# A nanobody against a single-stranded DNA-binding protein

The surface covered by this nanobody was a short helix rich in aromatic side chains, with an arginine in the loop before it and largely polar strands alongside. It belonged to the single-stranded DNA-binding protein of a Bacteroidota bacterium.

The target: MRGVNKVILMGNVGSDPEIQTLEGGIKLAKFRLATTEGIKDKNGNRITEWHNIVAWRFLGEFCLKYVHKGDLVFIEGRLRTHSWNDANNNKHYKTEVIADTVNIHSKKESPRNNSETSITASVEAPVEPGSSDQSDDLPF

The starting nanobody: QVQLVESGGGLVQAGGSLRLSCAASGFTISIYVMAWYRQAPGKEREWVAAIFARYGWTKYADSVKGRFTISRDNAKNTVYLQMNSLKPEDTAVYYCYVQARYDYWGQGTQVTVSA

Predicted starting complex, target first:
Amino acid sequence: MRGVNKVILMGNVGSDPEIQTLEGGIKLAKFRLATTEGIKDKNGNRITEWHNIVAWRFLGEFCLKYVHKGDLVFIEGRLRTHSWNDANNNKHYKTEVIADTVNIHSKKESPRNNSETSITASVEAPVEPGSSDQSDDLPF
Amino acid sequence: QVQLVESGGGLVQAGGSLRLSCAASGFTISIYVMAWYRQAPGKEREWVAAIFARYGWTKYADSVKGRFTISRDNAKNTVYLQMNSLKPEDTAVYYCYVQARYDYWGQGTQVTVSA
């Protein structure tokens, strides 16, 4: 074996997953995941990186049912890049993260769905990694 | 090293029950999708049941709904398939499967249901 291909992401889902059924009945789910830096750049903006997530077969079916826009999810997987030439012989690339595991940490839901939890949620700002310290770079 | 070892197969009369076990090693079963497949002679391997234990997610093929139950014991790192109301059509080699970075399969255990 040579090298390591491992991706670890925790971020918010950009839109509900789309299901795709390939020949042979193989299913996959696709969605975009946003990871936002805790530290602001020189202009006061947080940098958001978007990742193309692909979940195959049963993991994909799980994602279709349980992963929704706004959810905070933790992904472990691997990078896959494929390329092709268009009609003008220009080479194109697409990099996807193939999910090996998906863990839903929280739903993007009203803070009042569970009153006790919502009290904590209403005062918290975990999504806004402030300049309170550099150790608060991750959304949790 | 990922390993899946099935057990619990055997000969049973129609209407009877069997419980299959799949002992896993080299990974923690609760954080991956686990499944049972089966293959009858001369047929393609077909999915039977799947579980994602952390989330309580289970799914069953239509042909076994209401008769089979997939479950797990995380402490023993083992997945089970409880098969009730067995029919001759359920005769097959049953395989344990994990969806991880690679597809891993057990060696299979024979289930034979006599009329």

Every structure and outcome here was computed, and none was measured in an assay. Each step altered the best design so far, the incumbent. Residues are numbered sequentially along each chain, not by an antibody scheme.

## The helix and its neighboring strand

We began with Tyr55→Ser in CDR2. The tyrosine lay against target Phe62 and Asn103, and hydrogen-bonded to Asn103 and the Ile104 backbone. This substitution was expected to reduce affinity. No reliable pose emerged, perhaps because serine was too short to reach those partners.

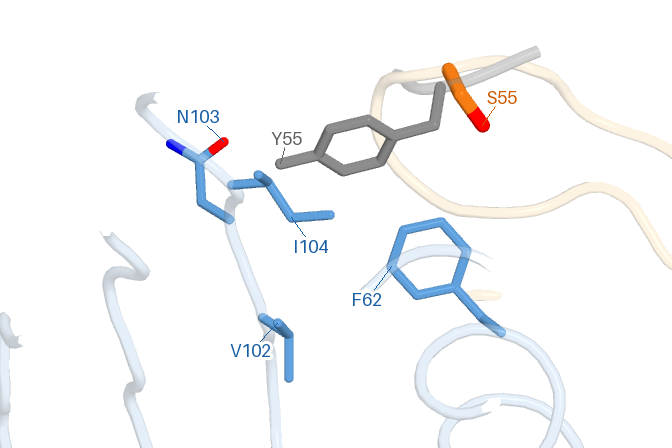
Tyr55→Ser is shown with the old side chain gray, the new one orange, and target Phe62, Asn103 and Ile104 blue. Only one of the repeated predictions is pictured each time, with dashes for its possible hydrogen bonds; only those that persist from model to model count as bonds in the text.

Next came Val33→Ile in CDR1, where valine touched target Phe58 and Leu59. Predicted affinity hardly moved, so the incumbent stayed. Isoleucine kept both contacts, but the pose shifted and two packing contacts elsewhere disappeared, possibly offsetting any gain.

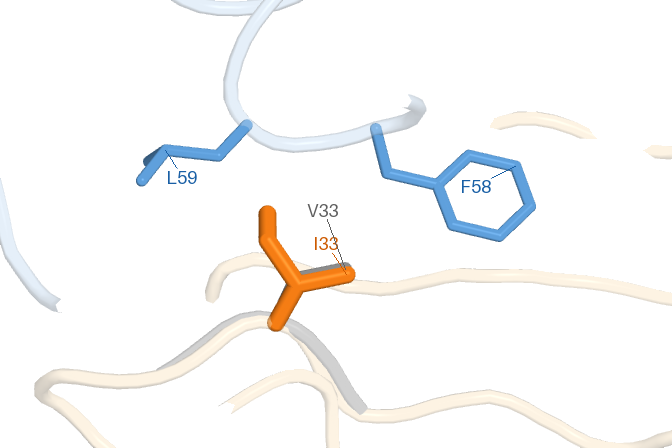
Val33→Ile appears beside target Phe58 and Leu59.

Trp57→Lys/Gln99→Val changed two loops. The CDR2 tryptophan covered target Phe58, Phe62 and Tyr66, while the CDR3 glutamine touched target Arg57 and hydrogen-bonded to the backbone of Trp56, Phe58 and Leu59. The pair was expected to reduce affinity sharply. The nanobody could not be placed with confidence, and lost aromatic packing, lost hydrogen bonds or both could have been responsible.

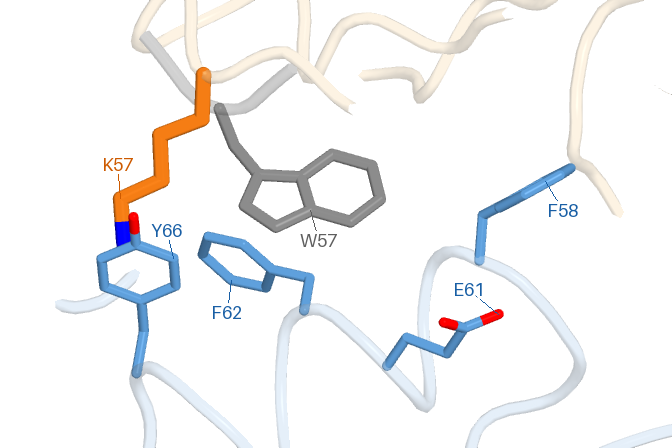
Trp57→Lys faces target Phe58, Glu61, Phe62 and Tyr66.

Tyr55→Leu returned to the tyrosine spanning target Phe62, Asn103 and Ile104. A large reduction in affinity was predicted, with no dependable pose. Leucine offered hydrophobic bulk and serine had offered a hydroxyl, so this site probably needed the ring and hydroxyl together.

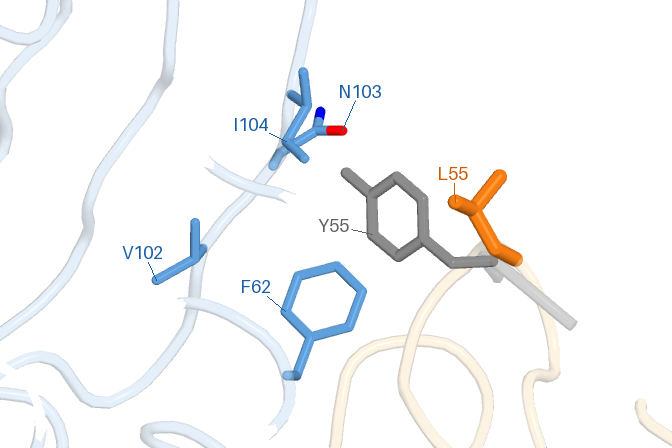
Tyr55→Leu is drawn with target Phe62, Asn103 and Ile104.

## Around target Arg57 and Phe58

Asp103→Ala removed the CDR3 carboxylate that formed a salt bridge with target Arg57. It was expected to reduce affinity greatly. No convincing complex was found, plausibly because a methyl group could not balance the arginine's charge.

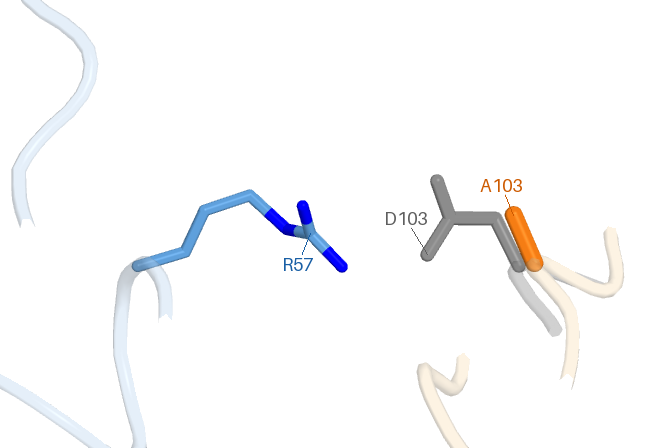
Asp103→Ala sits opposite target Arg57.

Asp103→Tyr replaced the same salt-bridging residue with a large polar ring. Predicted affinity again fell steeply, and the pose was uncertain. With both small and large neutral residues disfavored, the negative charge seemed to be what mattered.

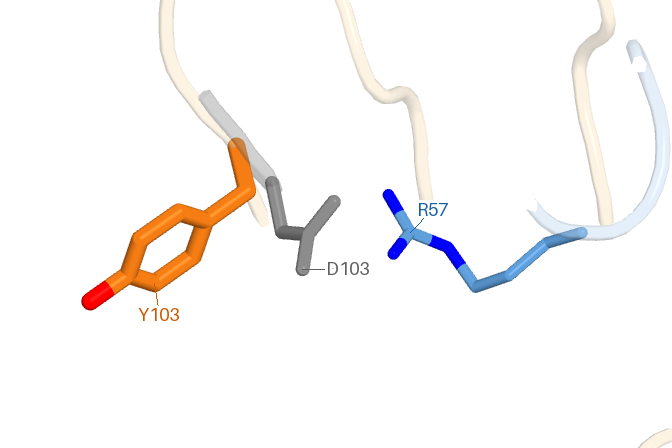
Asp103→Tyr is shown with target Arg57.

The next step was Val33→Ile/Ala100→Ser. The valine rested on target Phe58 and Leu59, and the CDR3 alanine just grazed target Asp100. Together they were expected to enhance affinity, and both entered the incumbent. The new residues made much the same contacts, but the backbone of binder Arg101 gained a hydrogen bond to target Asp100. Since isoleucine alone had been neutral, serine may have adjusted CDR3, either by itself or with isoleucine's help.

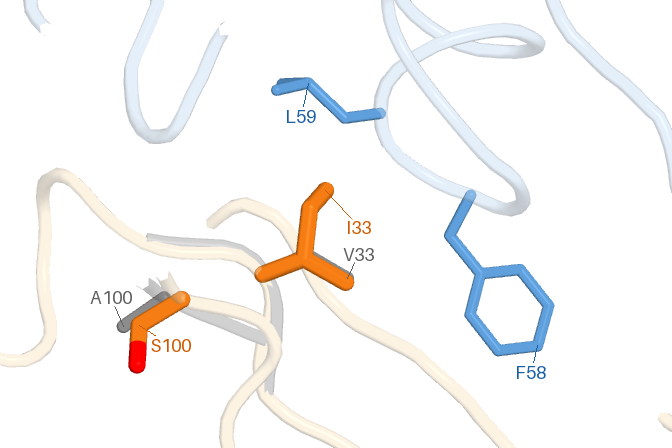
Val33→Ile/Ala100→Ser is pictured with target Phe58 and Leu59.

In Ile31→Ala/Tyr97→Arg, the CDR1 isoleucine had only brushed target Thr101, whereas the CDR3 tyrosine hydrogen-bonded to target Arg57. The combination was expected to reduce affinity severely, and it gave no trustworthy pose. Repulsion between two arginines was a reasonable suspect, although the alanine's share could not be separated.

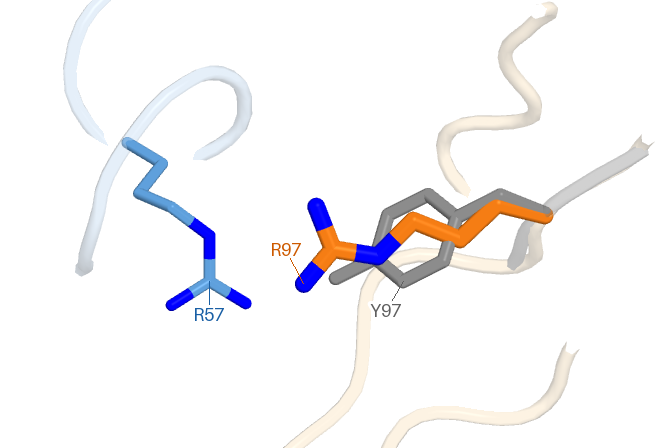
Tyr97→Arg appears next to target Arg57.

Tyr97→Gly removed that hydrogen-bonding side chain and nothing else. A large loss of predicted affinity followed. The pose was unresolved; glycine could offer target Arg57 no side-chain partner and may also have loosened the base of CDR3.

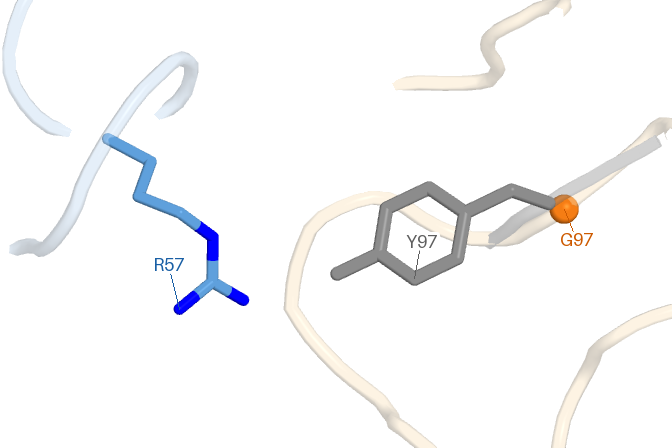
Tyr97→Gly is drawn beside target Arg57.

Ala50→Gly/Tyr97→Leu altered the same partner of target Arg57, along with a CDR2 alanine touching target Phe58. This step was expected to reduce affinity. In a shifted pose, glycine scarcely reached Phe58 and leucine found no consistent contact. Binder Tyr32, Trp47 and Gln99 lost packing, though Ile31 and Trp57 gained contacts. Neither substitution was isolated, but the result fitted a need for the tyrosine.

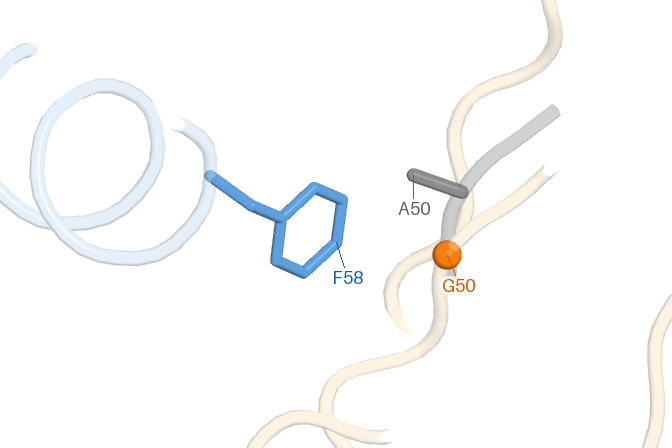
Ala50→Gly is shown against target Phe58.

## The strands and the helix backbone

Tyr55→Ile/Arg101→Leu involved two well-connected residues. The tyrosine linked target Phe62, Asn103 and Ile104. The CDR3 arginine formed a salt bridge with target Asp100, lay along Arg78 near Lys6, and hydrogen-bonded to the backbone of Asn5 and Gly77. Predicted affinity dropped heavily, without a credible pose. Lost polar contacts were the likely cause, but replacing Tyr55 had already been costly, so the arginine's own importance remained unclear.

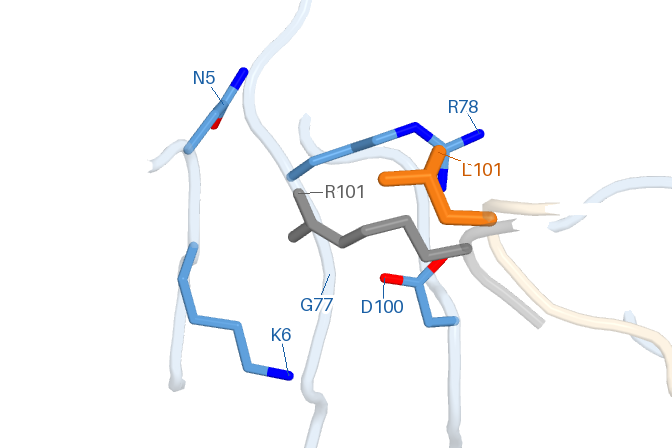
Arg101→Leu lies among target Asn5, Lys6, Gly77, Arg78 and Asp100.

Phe52→Tyr added a hydroxyl to a CDR2 ring resting on target Phe62. It was expected to leave affinity about the same and was not kept. Tyrosine touched target Leu59 and Phe62 and hydrogen-bonded to the Val102 backbone. The cost of stripping water from the hydroxyl may have canceled that bond's benefit.

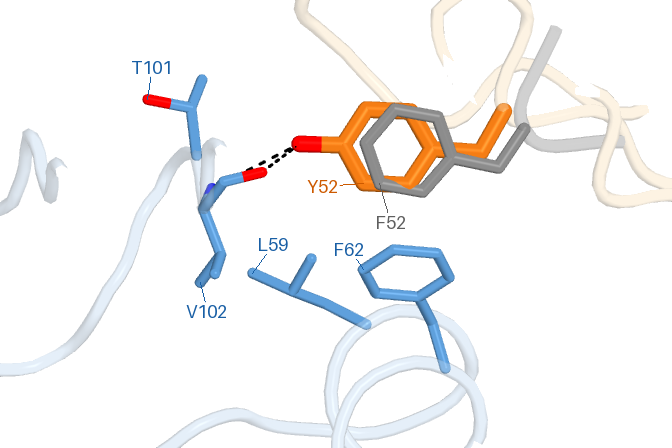
Phe52→Tyr is pictured with target Leu59, Phe62 and Val102.

Gln99→Lys replaced the amide that touched target Arg57 and bonded to the backbone of Trp56 and Phe58. The substitution was expected to reduce affinity drastically. No settled pose was predicted. Lysine could not accept hydrogen bonds as glutamine could, and probably brought unwelcome positive charge near Arg57.

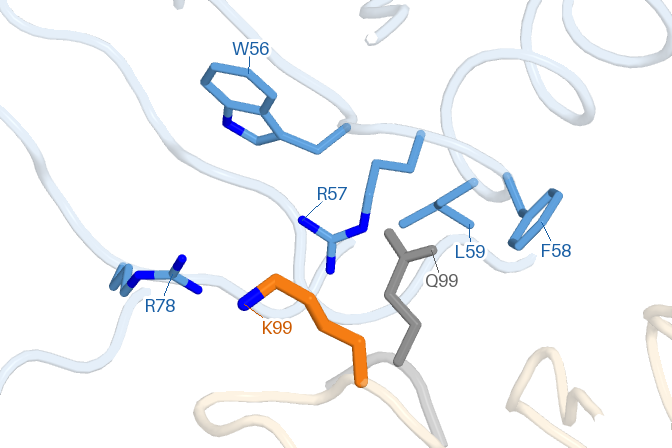
Gln99→Lys appears with target Trp56, Arg57, Phe58 and Leu59.

## From target Thr101 across to Phe62

Ile31→Pro changed the CDR1 residue that only skimmed target Thr101. An enhancement of affinity was expected, and proline joined the incumbent. It packed against Thr101 as the pose shifted; binder Trp57 reached target Glu61, while binder Gln99 lost its bond to the target's Phe58 backbone. Proline's rigid ring may have held the loop in a better-fitting shape.

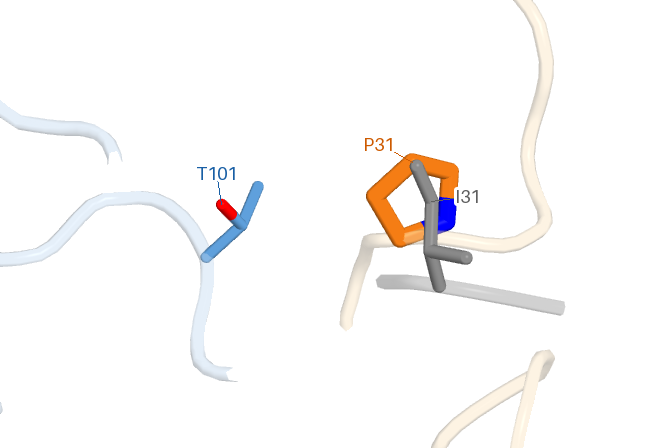
Ile31→Pro sits beside target Thr101.

Tyr32→Ile/Lys59→Arg replaced a CDR1 ring lying on target Thr101 and a CDR2 lysine salt-bridged to target Glu61. The pair was expected to reduce affinity greatly. The nanobody adopted a different pose, with isoleucine just reaching target Asp100 and arginine lacking a stable partner. Keeping the positive charge did not preserve the bridge, though either substitution might have caused the move.

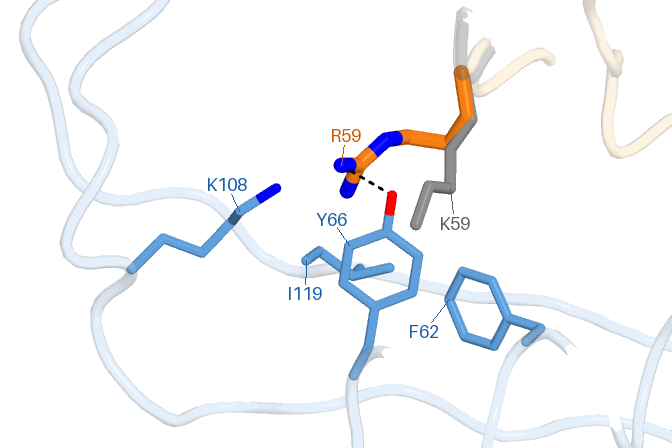
Lys59→Arg is shown in the new pose with target Phe62, Tyr66, Lys108 and Ile119.

Phe52→His put a smaller, more polar ring where phenylalanine now touched target Leu59 and Phe62. It was expected to enhance affinity and was carried forward. Histidine kept only the Phe62 contact, but in the shifted pose binder Arg54 hydrogen-bonded to target Asn103 and binder Tyr55 reached target Tyr66. Binder Lys59 also approached the like-charged target Lys27. Unlike tyrosine, the compact ring may have let CDR2 settle more favorably.

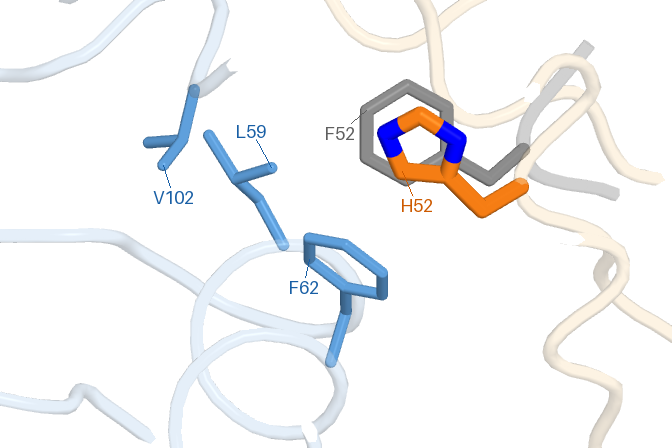
Phe52→His is drawn with target Leu59, Phe62 and Val102.

## The whole interface

The best design carried Ile31→Pro/Val33→Ile/Phe52→His/Ala100→Ser. Together these were expected to enhance affinity greatly over the start, and the interface was predicted with confidence.

The final nanobody: QVQLVESGGGLVQAGGSLRLSCAASGFTISPYIMAWYRQAPGKEREWVAAIHARYGWTKYADSVKGRFTISRDNAKNTVYLQMNSLKPEDTAVYYCYVQSRYDYWGQGTQVTVSA

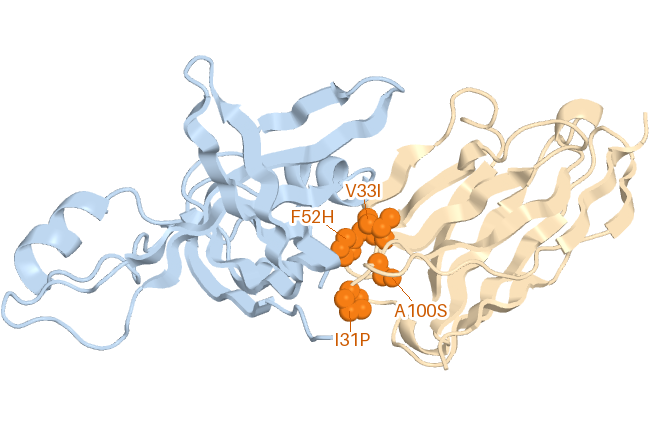
The final complex has the target pale blue, the binder pale orange, and the substituted side chains as orange spheres.

What did this target want? The predictions favored a hydrophobic cover for its Phe58, Leu59, Phe62 and Tyr66, supplied by binder Ile33, Trp47, Ala50 and Trp57, with Tyr55 joining helix packing to hydrogen bonds on the strand. Around target Arg57, they favored a binder with tyrosine at 97, a neutral amide at 99 and a negative charge at 103. Binder Lys59 and Arg101 supplied further salt bridges, although neither was tested alone.

Predicted gains came from modest changes beside these anchors: proline at 31, histidine at 52, and isoleucine at 33 paired with serine at 100. The predictions argued against trading the binder's hydrogen-bonding tyrosines for small or aliphatic residues, neutralizing its Asp103, or placing positive charge near target Arg57.